# Fitting a minibinder to an OmpR/PhoB-type domain

The starting design is a 63-residue helical minibinder that rests its second and third helices against the target, an OmpR/PhoB-type domain-containing protein from Bacillota.

Target sequence: MNKDKNIFDKEKADLVDTNKYDFAGLVVNNHTHECFLYDQQIHLTPIEFSILWYLCENKGKVISSEELFKAVWGEKTLNNNNTVMAHIGRLREKMKESAKNPQFIKTVWGVGYQIE

Starting binder: SMSEREKMKLALRLFKKAVKEGDKEAFNEGLDVIDRMKPKNRIRAYARVSKYLNEFVKRYYAQ

Folding the sequences together gives this model.
Amino acid sequence: MNKDKNIFDKEKADLVDTNKYDFAGLVVNNHTHECFLYDQQIHLTPIEFSILWYLCENKGKVISSEELFKAVWGEKTLNNNNTVMAHIGRLREKMKESAKNPQFIKTVWGVGYQIE
Amino acid sequence: SMSEREKMKLALRLFKKAVKEGDKEAFNEGLDVIDRMKPKNRIRAYARVSKYLNEFVKRYYAQ
């Protein structure tokens, strides 16, 4: 039984949890660093989780490769687009998405990446 | 446990193999090796492998 269901936690349950994304079968929990898709856990590396969470935390906003790299790896570097793209590709594979028409991580041509 | 220096050598070998053989599994393992390094070392590591990483992406991803 989950401790979050005790009576005292219920009084706080009306607050929006800014550390959890839950939409269209994708659940990303920044409290636990766990990711579930259609109720099955997806094993993500710390970097993969950080990328996914940054996009989820900024849902609806298009995030450039440069911003993603700085947010996740901690510094700006030149020519980081391919590093970000490789990680996005692997993340899409773990989520069983194709790059052409992904359901969750969208490529916005010439701008960056987005989760709704 | 591999040291950070051993991780760097392994990653470089994996990315070179990935380019030479079109080996996506070696490429993905190279990403994992670097991403398990200490944060301060990851930036330098990606800079050191960038030639091979960029070439792999050009040859086997971006079409």

From the binder's second helix, Phe27 and Leu31 lie against the target's Ala86, with Leu31 also reaching His87. Binder residues Lys24, Asn28, Asp32 and Asp35 make polar contacts with the target's Glu93, Arg90 and His87. On the binder's third helix, Ile43 and Tyr46 meet a patch around the target's Trp73, while Leu53, Asn54 and Val57 gather at the target's Asn82.

All structures and outcomes here are computational predictions, untested by experiment. Each variant is built on, and compared with, the best design so far, which we call the incumbent.

1. L31A makes the modelled interaction much weaker. The binder's Leu31 spans the target's Ala86 and His87, and with alanine there the binder has no reliably predicted placement. A lone methyl group is probably too short to fill this space in the middle of the interface.

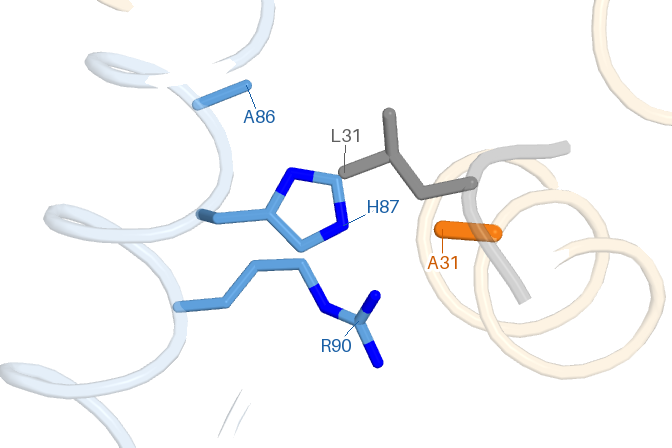
The L31A swap near the target's Ala86, His87 and Arg90, with the old side chain gray, the new one orange and target residues blue. Dashes in these pictures mark polar contacts in a single prediction; the text goes by what most predictions agree on, which may be fewer bonds.

2. With L53Y, the design is predicted to bind far worse. The original leucine rests against the target's Asn82, whereas the tyrosine variant settles into no dependable arrangement. A large, rigid ring may be hard to accommodate so close to the target helix.

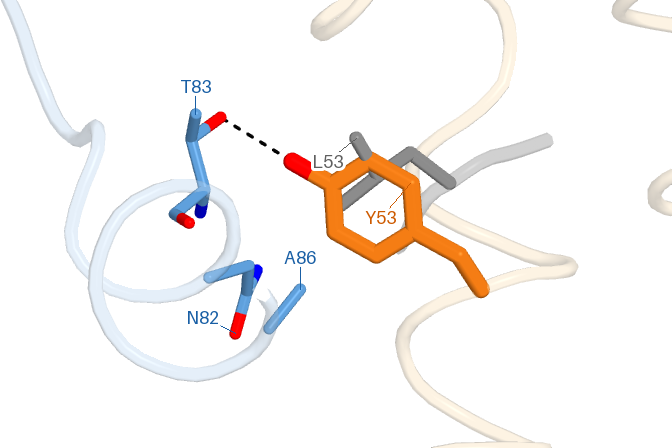
L53Y beside the target's Asn82, Thr83 and Ala86.

3. I43R is predicted to be harmful. The binder's Ile43 nestles among the target's Phe69, Trp73, Glu75 and Thr77, but arginine keeps only Thr77, and the binder's Leu31 also slips off Ala86. Despite the nearby glutamate, this partly aromatic patch seems to suit a compact hydrophobic group better than a long, charged one.

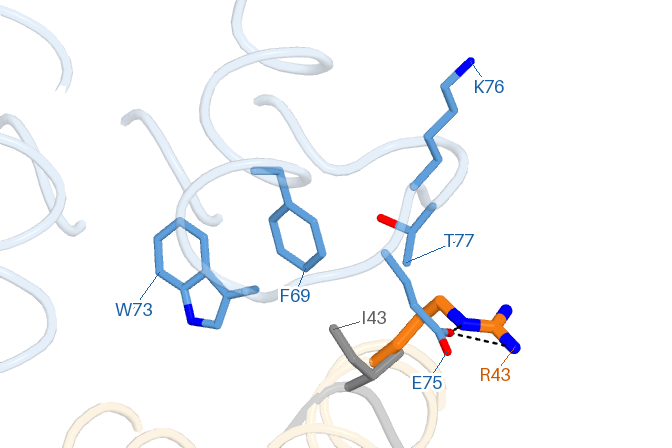
I43R with the target's Phe69, Trp73, Glu75, Lys76 and Thr77.

4. Combining F27Y, D35S and V57I greatly weakens the modelled interaction. In the incumbent, Phe27 touches the target's Ala86, Asp35 lies against Ile47 and hydrogen-bonds to His87, and Val57 meets Asn82 and Met85. The variant cannot be placed with confidence. Serine may be too short to replace Asp35, but any of the swaps could be responsible.

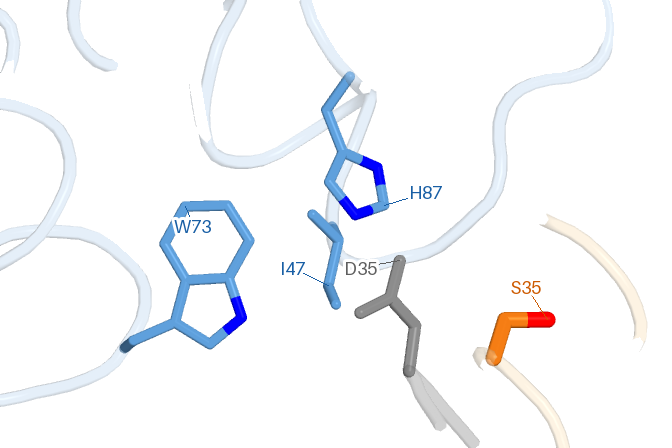
D35S near the target's Ile47, Trp73 and His87.

5. The N54I variant is predicted to bind worse. Isoleucine still touches the target's Asn82 but cannot make the hydrogen bond that asparagine does. The binder's Tyr46 also loses the target's Trp73. A polar side chain may simply be the better neighbor for the amide of Asn82.

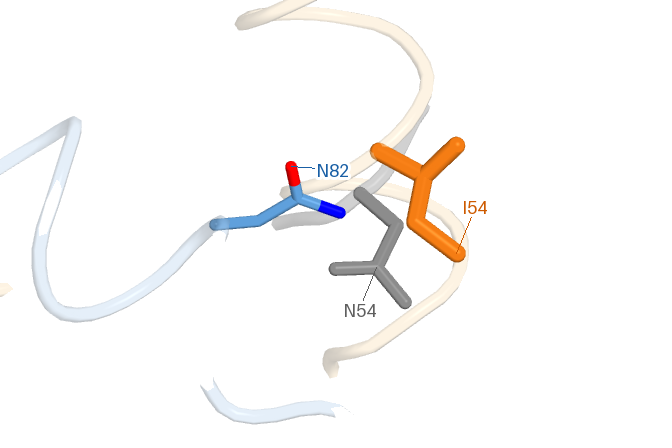
N54I next to the target's Asn82.

6. Together, N28V, D32L and I43W are predicted to be very harmful, and no trustworthy complex emerges. The swaps remove Asn28's backbone hydrogen bond with the target's Arg90 and Asp32's salt bridge to the same residue. They also put a bulky indole where Ile43 fits beside the target's Phe69 and Trp73. These effects cannot be separated.

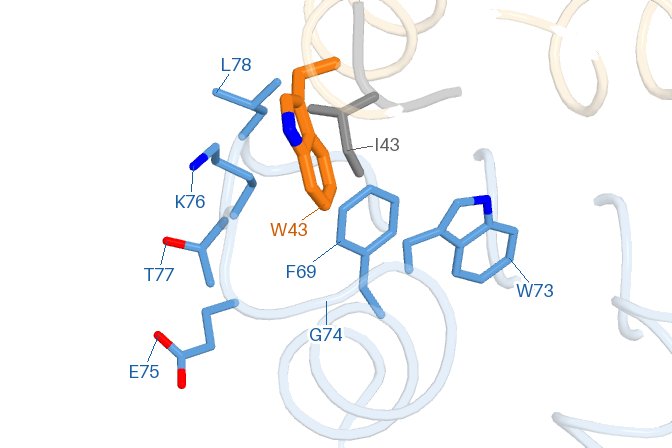
I43W among the target's Phe69, Trp73 and residues Gly74 to Leu78.

7. With N28Y and D32Q, the modelled interaction gets stronger. Tyr28 lies against the target's Arg90 without the old hydrogen bond, and aromatic rings are often good partners for arginine. Gln32 gives up the salt bridge to Arg90, touches the target's Thr45, and removes a negative charge from beside the target's Glu48. The binder's Glu25 now sits near the like-charged Glu93, but the pair still comes out ahead and joins the incumbent.

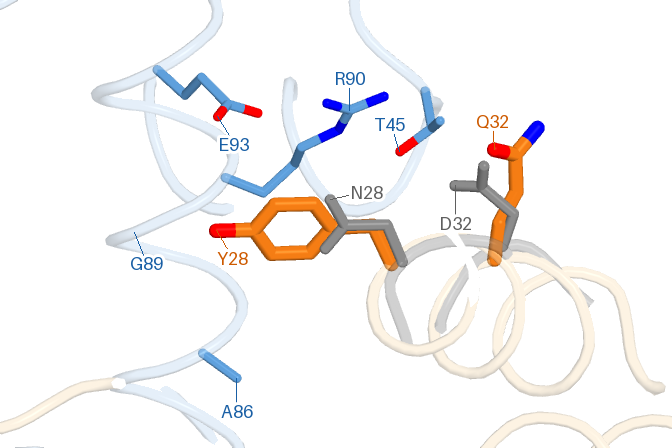
N28Y and D32Q with the target's Thr45, Ala86, Gly89, Arg90 and Glu93.

8. V57L is predicted to be helpful. In the incumbent, valine touches only the target's Asn82, while the longer leucine also reaches Ala86. The binder's Tyr61 gains a hydrogen bond to the backbone of the target's Gly89. The extra reach plausibly seats this end of the helix more snugly, and Leu57 is carried forward.

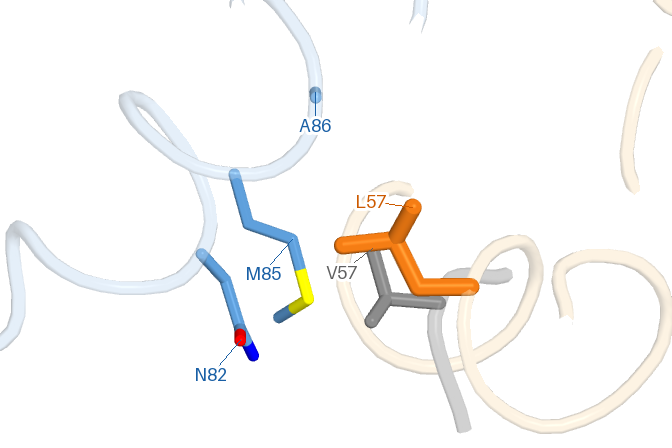
V57L beside the target's Asn82, Met85 and Ala86.

9. F27M with N54H leaves predicted binding about the same. Met27 only grazes the target's Ala86, His54 only grazes Asn82, and the binder's Tyr61 loses its hold on Gly89. A new salt bridge between the binder's Glu25 and the target's Arg90 may offset these losses. The incumbent stays.

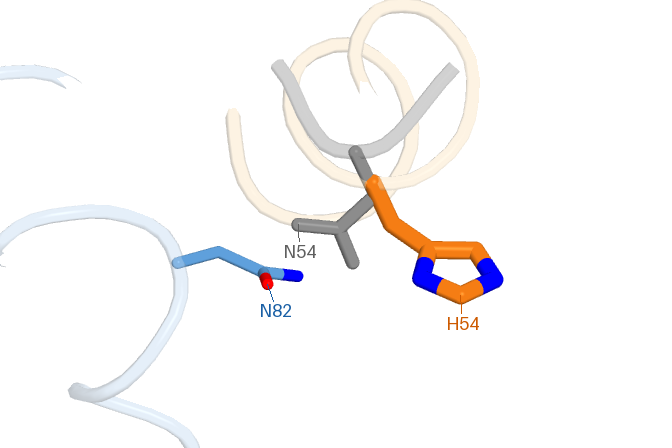
N54H next to the target's Asn82.

10. After L53F, the modelled interaction is much weaker. Phenylalanine keeps leucine's contacts with the target's Asn82 and Thr83 and adds Ala86, though the binder's Asn54 loses its close fit against Asn82. The contacts alone hardly explain so large a drop. Taken with the tyrosine variant, it suggests that an aromatic ring fits poorly here.

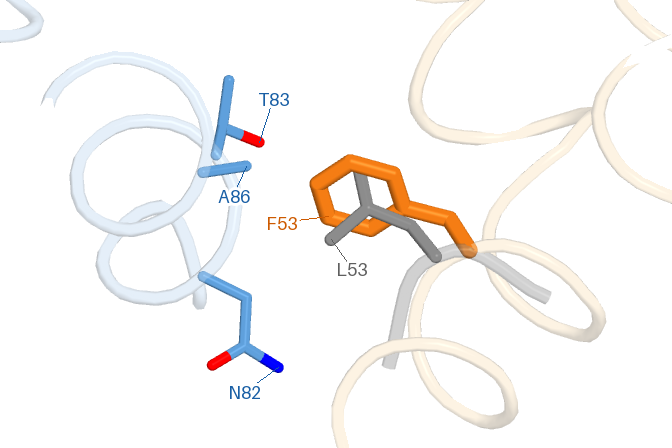
L53F with the target's Asn82, Thr83 and Ala86.

11. Y28N, a return to the starting residue, is predicted to bind far worse. Asparagine still touches the target's Arg90, but other contacts fall away: the binder's Leu31 leaves His87, Leu53 leaves Thr83, and Asn54 loses its hydrogen bond to Asn82. Because Gln32 remains, this isolates the value of Tyr28 in the incumbent, where the ring appears to steady the wider interface.

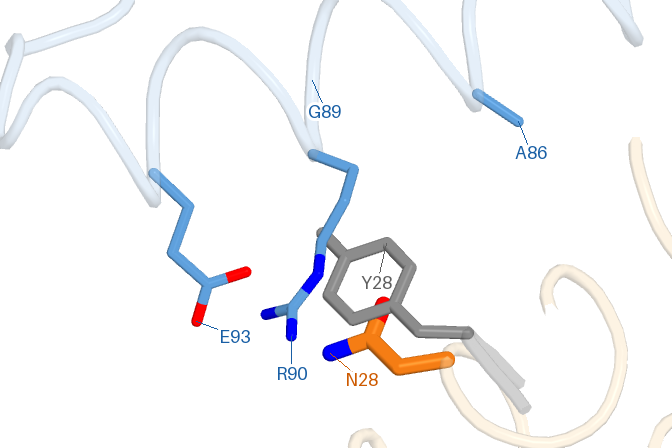
Y28N near the target's Ala86, Gly89, Arg90 and Glu93.

12. Q32D, L53Y and L57Y together sharply weaken the modelled interaction. The incumbent has Gln32 against the target's Thr45 and both leucines around Asn82, while the variant has no convincing docked position. L53Y is a natural suspect given its earlier result, but the other swaps may contribute.

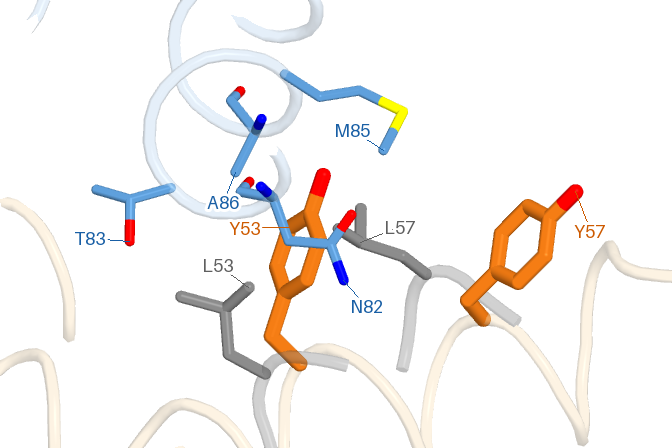
L57Y and L53Y near the target's Asn82, Thr83, Met85 and Ala86, with the variant laid onto the earlier design's pose.

13. With S50D, L53I and N54E, the design is predicted to bind better. Ser50 has no consistent partner on the target, whereas Asp50 hydrogen-bonds to Asn82. Ile53 keeps Asn82 but lets go of Thr83, and Glu54 touches Asn82 without the former hydrogen bond. That bond has in effect moved one helical turn along the binder, to a carboxylate well suited to an amide partner. No single swap can take the credit, and all three enter the incumbent.

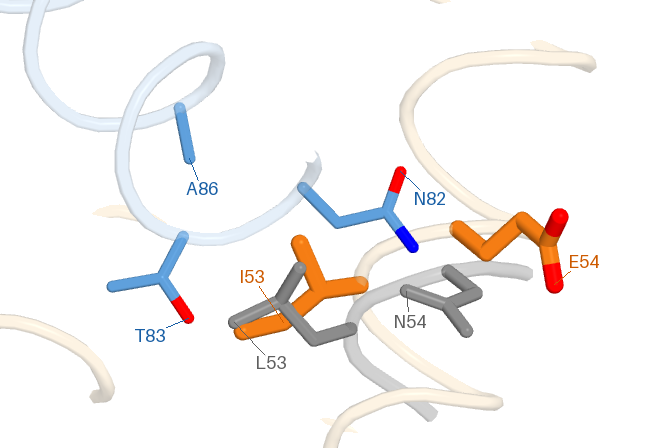
L53I and N54E beside the target's Asn82, Thr83 and Ala86.

14. L31S is predicted to be very harmful. Serine loses the target's Ala86 and only brushes His87, and a new contact between the binder's Arg42 and the target's Trp73 does not compensate. As with alanine, the likely problem is the loss of leucine's hydrophobic bulk.

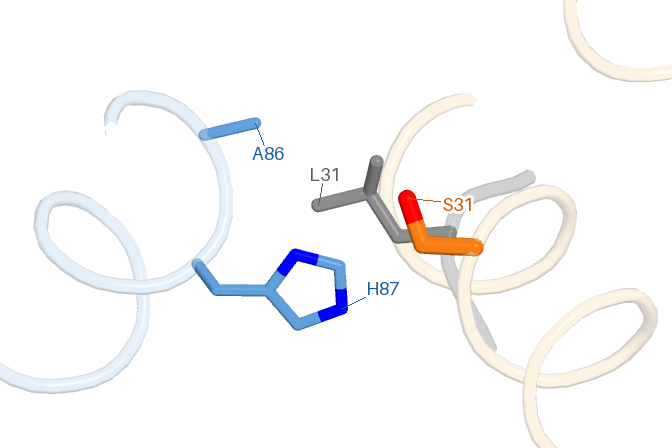
L31S with the target's Ala86 and His87.

15. The combination of Q32S, Y61H and Q63Y is predicted to be harmless, with no clear gain. Ser32 scarcely reaches the target's Thr45, and His61 drops tyrosine's contact with Gly89. Meanwhile Tyr63 settles against the target's Met85 and Trp109, where glutamine has no regular partner. Gains and losses may cancel, and the swaps are not kept.

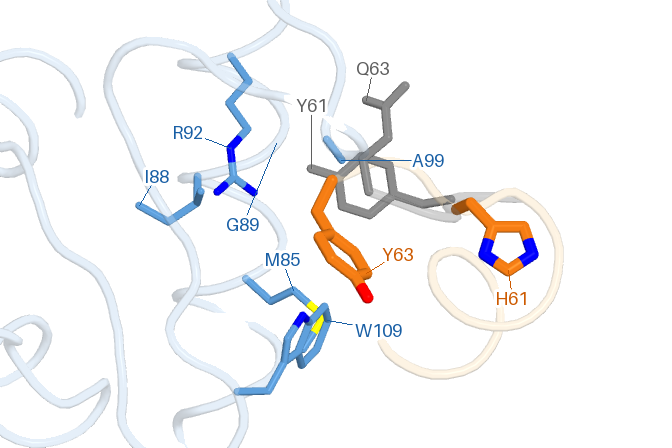
Q63Y and Y61H near the target's Met85, Ile88, Gly89, Arg92 and Trp109.

16. Q63E leaves the modelled interaction essentially unchanged. Glutamate gives the binder's previously unengaged last residue a salt bridge to the target's Arg92. An ion pair at a chain end probably has to compete with water and flexibility, which could explain the lack of benefit. Gln63 stays.

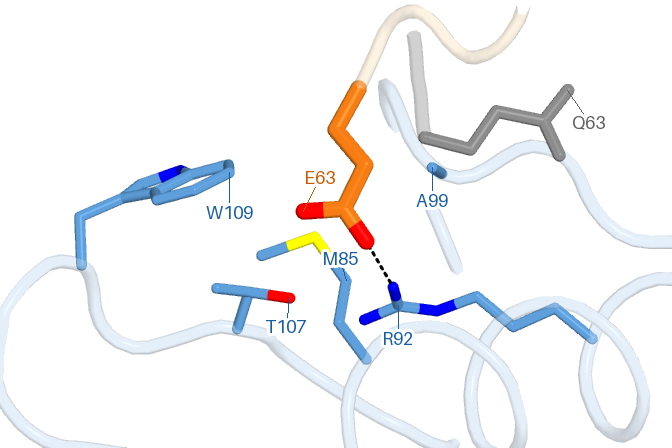
Q63E with the target's Met85, Arg92, Ala99, Thr107 and Trp109.

17. With E54H and Q63V, predicted binding is about level. Histidine touches the target's Asn82 just as glutamate does, and valine, like glutamine, makes no lasting contact with the target. This suggests that position 54 does not need a negative charge. The incumbent is retained.

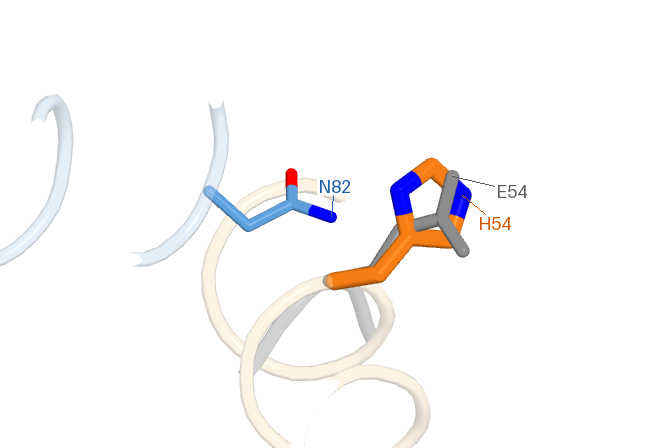
E54H next to the target's Asn82.

The best design overall is variant 13, which carries N28Y, D32Q, S50D, L53I, N54E and V57L. It is predicted to bind far better than the starting design, and its interface is modelled with confidence.

Final binder: SMSEREKMKLALRLFKKAVKEGDKEAFYEGLQVIDRMKPKNRIRAYARVDKYIEEFLKRYYAQ

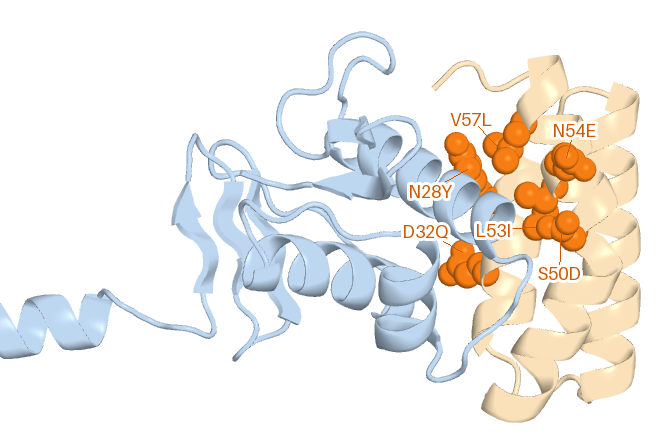
The whole final complex, with the target pale blue, the binder pale orange and the side chains that differ from the start as orange spheres.

So what does this target want? The predictions favor a binder that covers the target helix running from Asn82 to Glu93. The clearest preferences are a leucine-sized hydrophobic group at binder position 31, over Ala86 and His87, and tyrosine at 28, against Arg90. They also favor leucine over valine at 57 and a branched aliphatic residue at 53, both beside the target's Asn82, and isoleucine at 43, by the target's Phe69.

Around this core, the best model has polar side chains facing Asn82, with Asp50 supplying the hydrogen bond and position 54 accepting glutamate or histidine. Neutral Gln32 sits by the target's Thr45. The binder's Asp35 and Tyr46 hydrogen-bond to His87 and its Lys24 pairs with Glu93, though none of these is tested alone.

The predictions argue against small residues at binder position 31, aromatic rings at 53, arginine at 43, isoleucine at 54 and a return to asparagine at 28. New contacts from the binder's last residue bring no clear predicted gain, so the fit of the two helices deserves attention first.